A negatively charged glutamate shared the binding site with serines and a cluster of hydrophobic side chains on this target, a DUF3572 domain-containing protein from Alphaproteobacteria. Facing it was an 82-residue minibinder that reached the site with two helices.

Target sequence: MKQEQAEVIALQAITFISSEERALHGFLAQSGAGIDDLQSNLTDPAFLAGILDFLLSDESALLVFCEQAEIEPQLIVSARRALPGAENLWDG

Starting binder: SIPEIKEIIKELKDGIAHTKRQKTKKINALKAFQELHKKHPGDHYIKHRIEGKILKIQVANILISAASKMLARKQKELAAAQ

All structures were computed, and changes in binding were judged from a prediction of the interface, with no laboratory measurement. Each step edited the current lead, the best binder so far, and was compared with it.

Step 1 changed E to Q at position 11, in the first helix, where the glutamate only grazed target V8. The variant was a better predicted binder and became the current lead. The glutamine rested against V8 and hydrogen-bonded to target Q5, suggesting that a neutral amide suited this spot better than a charge.

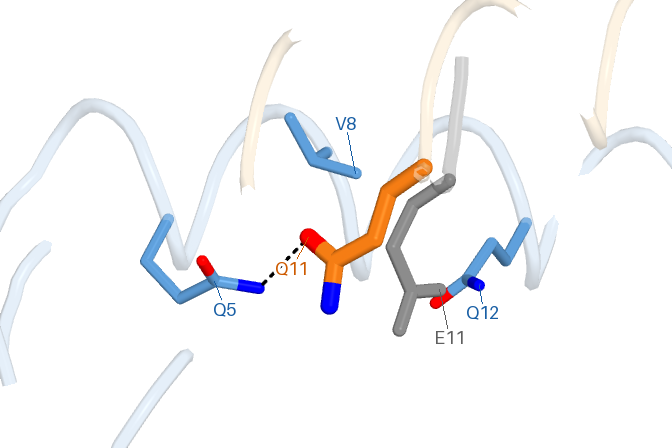
E to Q at position 11, with the old side chain in gray, the new one in orange, and target Q5, V8 and Q12 in blue. Throughout, dashed lines are the polar contacts of just the one model drawn; a bond that most other predictions lack is treated as absent in the text.

Step 2 changed A to V at position 66, in the second helix, where alanine lay against target L42. Predicted binding was about the same, so alanine stayed. Valine also reached target L11, and binder S65 gained a hydrogen bond to target Q39, but binder Q11 lost its packing with target V8. These shifts may have offset one another.

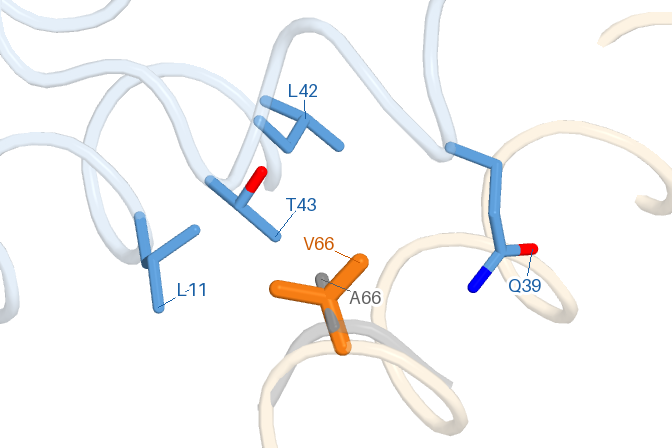
A to V at position 66, with target L11, Q39, L42 and T43.

Step 3 changed E to D at position 4, shortening a first-helix residue that formed a salt bridge with target K2. The variant scored level with the current lead and was set aside. Aspartate made the same bridge, so either length of acid apparently served.

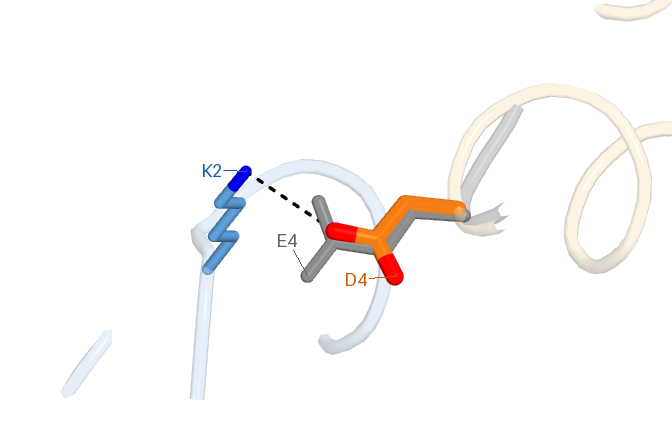
E to D at position 4, beside target K2.

Step 4 changed K to Q at position 56, where the second-helix lysine leaned on target E21. The modelled interaction got much stronger, and the edit was kept. Glutamine still touched E21 and added hydrogen bonds to the backbone of target S18 and S19. Binder K26 also packed against S19 and bonded to its backbone, while binder R49 formed a salt bridge with E21. An amide can both donate and accept hydrogen bonds, which probably helped it settle against this stretch of backbone.

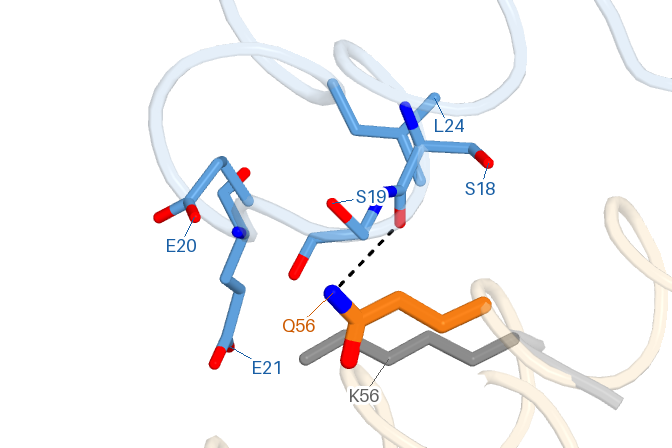
K to Q at position 56, with target S18, S19, E20, E21 and L24.

Step 5 changed Q to F at position 56, replacing the amide that bonded to target S18 and S19. This was a far poorer predicted binder, and glutamine stayed. The ring lay against both serines but could not replace the hydrogen bonds, the likely cause of the drop. Packing also disappeared between binder K26 and target S19, and between binder V59 and target L24.

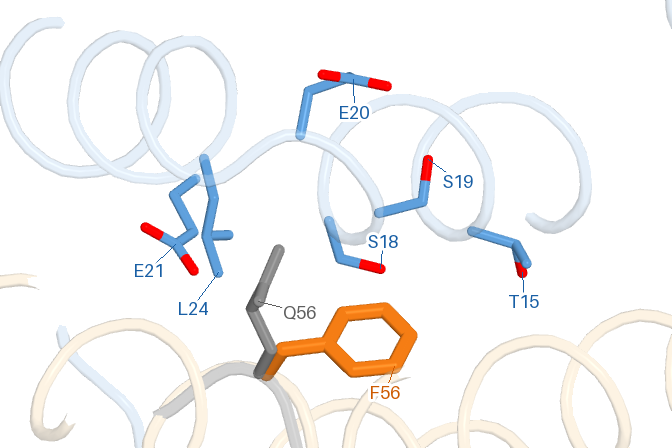
Q to F at position 56, with target T15, S18, S19, E21 and L24.

Step 6 changed T to S at position 19, a first-helix residue in light contact with target T15. The prediction hardly moved, and threonine was retained. Serine brushed T15 just as lightly, so the missing methyl group seemed to matter little.

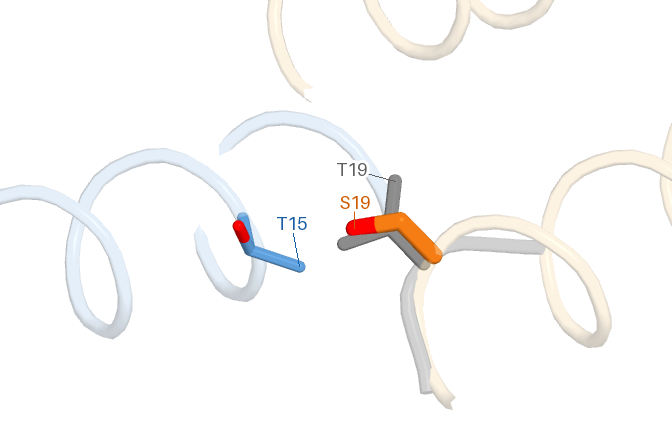
T to S at position 19, beside target T15.

Step 7 changed F to L at position 33, where the first helix had no consistent contact with the target. The variant was an equivalent predicted binder and was not kept. Leucine made no lasting contact either, as one might expect outside the interface.

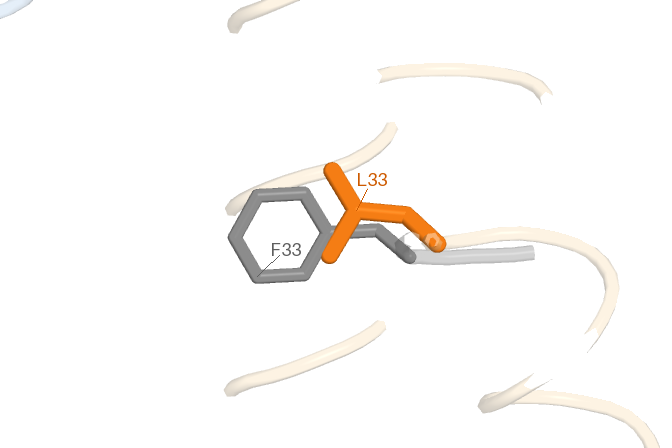
F to L at position 33, with no target residue near enough to draw.

Step 8 changed Q to S at position 56, shortening the side chain that reached target S18, S19 and E21. It scored below the current lead and was dropped. Serine only skimmed target S18 and L24, and binder K26 lost its hold on S19. Polarity alone was apparently insufficient without the length to reach the backbone.

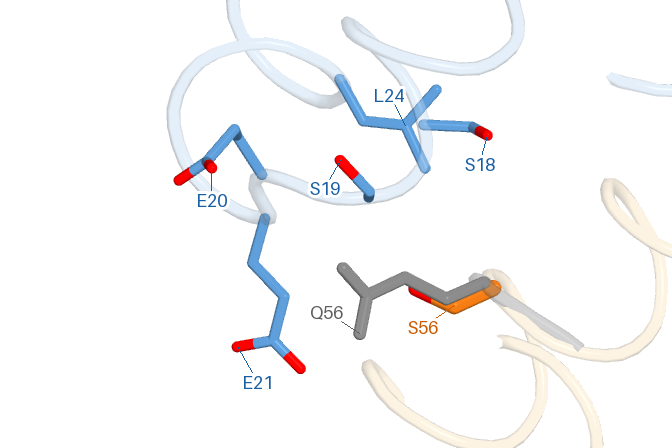
Q to S at position 56, with target S18, S19, E21 and L24.

Step 9 changed V to F at position 59, where the second-helix valine nestled among target S18, L24 and L38. The edit was predicted to weaken binding greatly and was discarded. Phenylalanine kept those neighbors and added target I14, L28 and I35, while binder Q56 lost contact with target E21. Touching more residues need not mean fitting better, and the ring was probably too bulky for the helix to sit well.

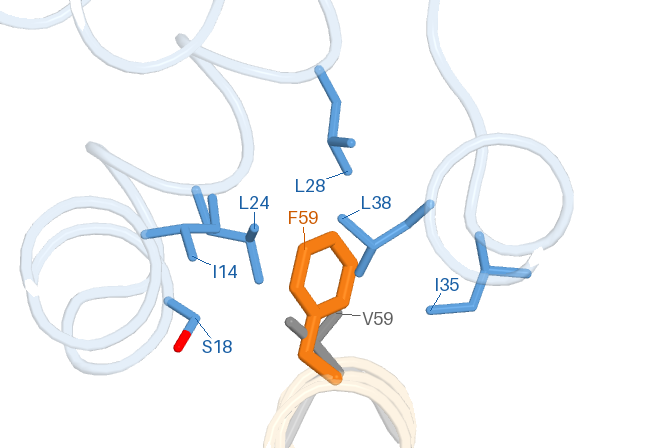
V to F at position 59, among target I14, S18, L24, L28, I35 and L38.

Step 10 changed V to I at position 59, again replacing the valine against target S18, L24 and L38. The modelled interaction held steady, so valine remained. Isoleucine had the same partners, binder Q58 took over from binder L55 against target I35, and binder Q56 slipped off target E21. There seemed to be room for one more carbon, but no benefit from it.

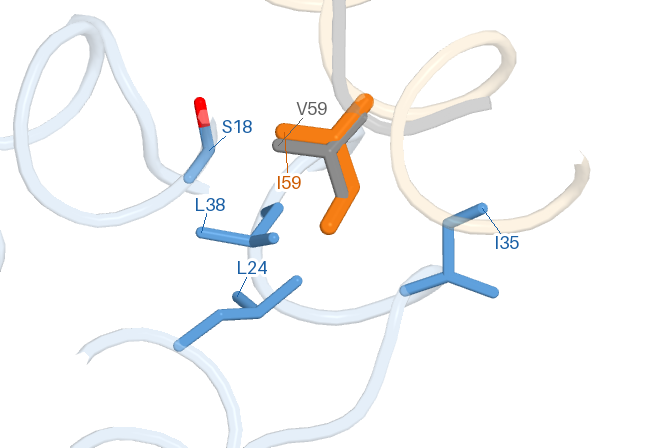
V to I at position 59, with target S18, L24, I35 and L38.

Step 11 combined Q to L at position 22, in the first helix, with M to R at position 70, in the second. The glutamine had scarcely reached target S19, and the methionine had rested on target L11 and T43. Together the edits were predicted to strengthen binding, and both entered the current lead.

Leucine packed against S19. Arginine kept the L11 contact, formed a salt bridge with target E7 and hydrogen-bonded to the backbone of target L42. Elsewhere, binder I8 and K74 gained packing with target Q5 and E4, respectively, while binder L12 and L55 lost theirs with target V8 and I35. Arginine's hydrocarbon stem and charged tip plausibly suited this mixed surface, but neither edit was tested alone, so the credit belonged to the pair.

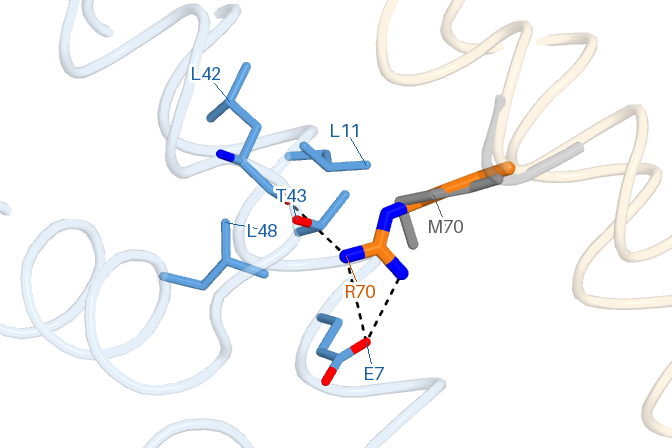
M to R at position 70, with target E7, L11, L42, T43 and L48.

Step 12 changed I to N at position 62, where the second-helix isoleucine covered target I35, L38 and Q39. The variant scored far below the current lead and was not carried forward. Asparagine touched only Q39. Binder L12 and L55 regained their packing, but binder T19 and L22 lost theirs, and binder R70 lost its backbone hydrogen bond. A polar amide was probably a poor cover for the hydrophobic I35 and L38.

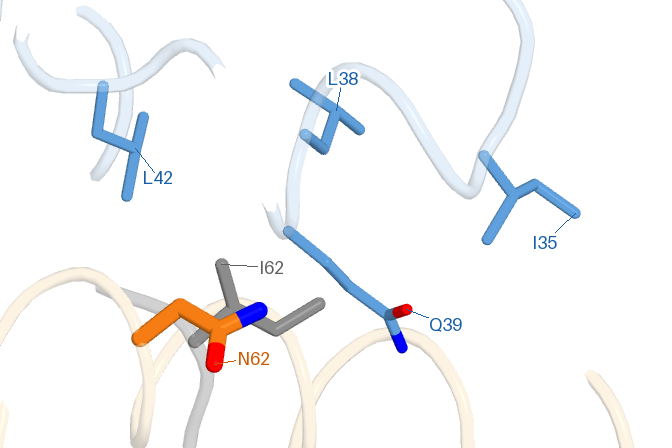
I to N at position 62, with target I35, L38, Q39 and L42.

Step 13 changed K to F at position 26, where the first-helix lysine lay against target S19 and bonded to its backbone. Predicted binding was essentially unchanged, and lysine stayed. The ring kept the packing without the hydrogen bond, and binder T19 lost contact with target T15. This suggested that the lysine's bond was dispensable here.

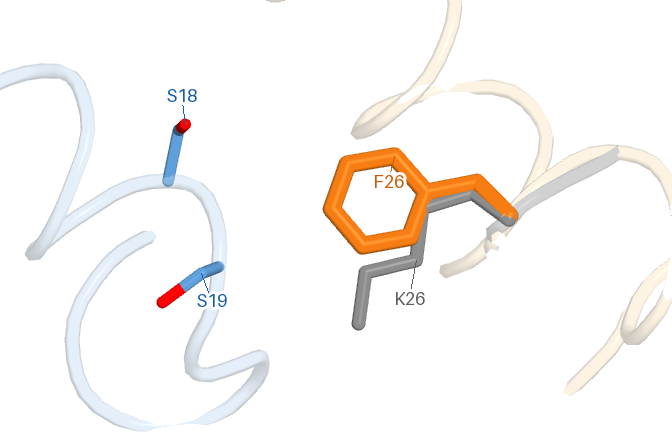
K to F at position 26, beside target S18 and S19.

Step 14 paired L to F at position 22 with K to R at position 53. The leucine had touched target S19, and the second-helix lysine had formed a salt bridge with target E21. The modelled interaction got much weaker, and neither edit was kept. Arginine preserved the bridge and phenylalanine spread over target S18 and S19, but binder K26 lost its S19 contacts and binder I8 left target Q5. The ring may have crowded K26, although the arginine could also have contributed.

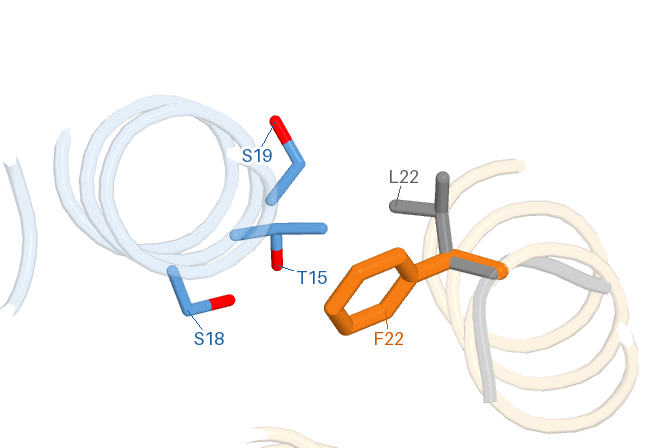
L to F at position 22, with target T15, S18 and S19.

Step 15 changed R to L at position 73, a second-helix residue that only brushed target T43. The variant scored about even with the current lead and was left behind. Leucine had no persistent target contact, so there was probably little to lose here.

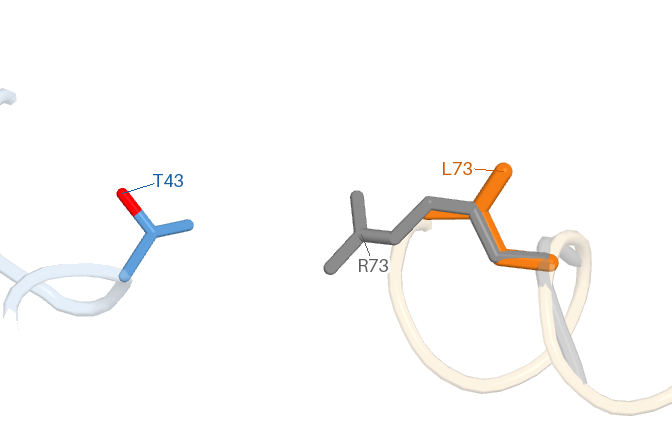
R to L at position 73, near target T43.

Step 16 made two second-helix edits, G to L at position 52 and K to M at position 74. The glycine had just reached target E21, while the lysine had both packed and formed a salt bridge with target E4. The result was a poorer predicted binder, and both edits were dropped.

Leucine pressed against E21, and methionine touched target E4 without a bridge. Binder H48 bonded to E21, binder R70 paired with target E4, and binder L12 regained target V8. However, binder K53 lost its E21 bridge, and binder L22 and Q56 lost their links to target S19. Either the added bulk or the missing charge could have explained the decline.

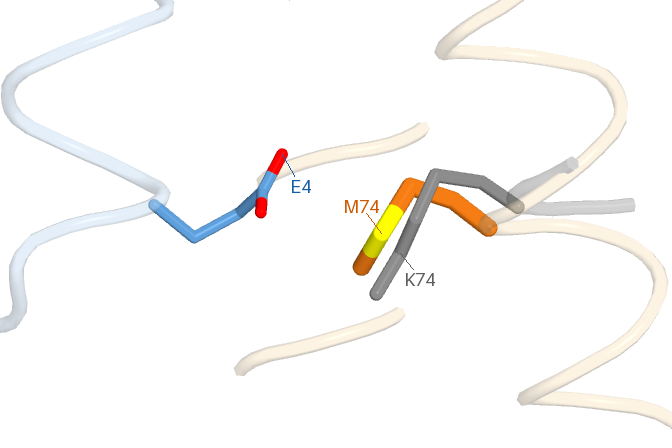
K to M at position 74, beside target E4.

Step 17 changed T to V at position 19, where threonine now sat against target T15. The modelled interaction was about as strong as before, and the current lead stood. Valine kept that contact, while binder L63 lost target L42. As serine had also been tolerated, neither threonine's hydroxyl nor its methyl group appeared essential.

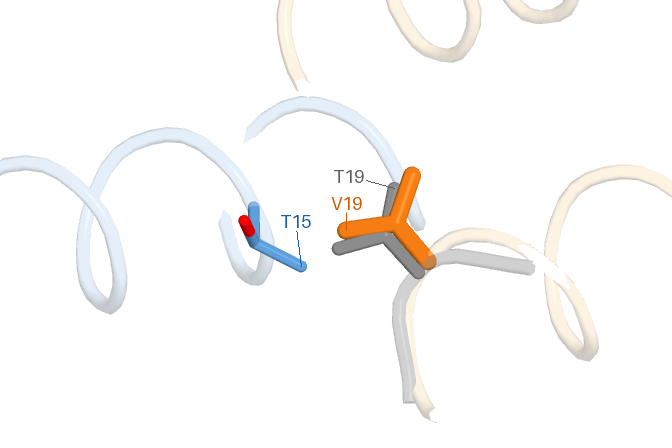
T to V at position 19, beside target T15.

The best design overall came from step 11 and was a far better predicted binder than the start. It carried E to Q at position 11, Q to L at position 22, K to Q at position 56 and M to R at position 70.

Final binder: SIPEIKEIIKQLKDGIAHTKRLKTKKINALKAFQELHKKHPGDHYIKHRIEGKILQIQVANILISAASKRLARKQKELAAAQ

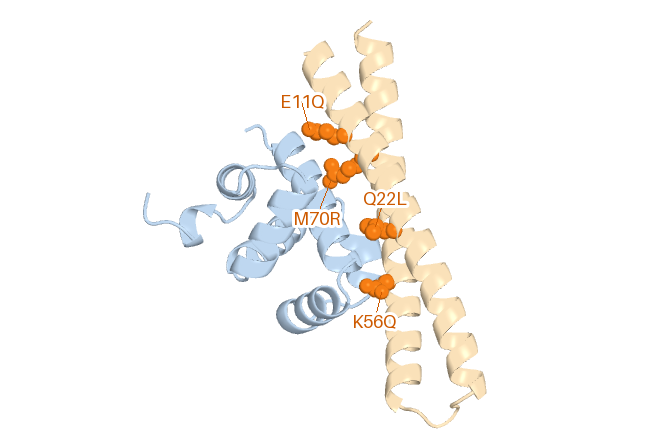
The final complex, with the target in pale blue, the binder in pale orange and side chains that differ from the start as orange spheres.

The predictions favored a hydrophobic second-helix face, with binder L55, V59, I62, L63 and A66 covering the patch around target L24, I35, L38 and L42. Position 59 suited a compact branched side chain, and position 62 a nonpolar one. Beside this core, glutamine was the best residue tried at position 56, where it reached the backbone of target S18 and S19. Glutamine was also preferred to glutamate at position 11, against target V8.

Around the core, the favored design matched charges: binder R49 and K53 with target E21, binder K74 with target E4, and binder R70, introduced together with L22, with target E7. The edits tried at positions 4, 19, 26, 33, 66 and 73 made little difference. The predictions argued against phenylalanine at 56 or 59, serine at 56 and asparagine at 62, and against the binder pairs F22 with R53 and L52 with M74.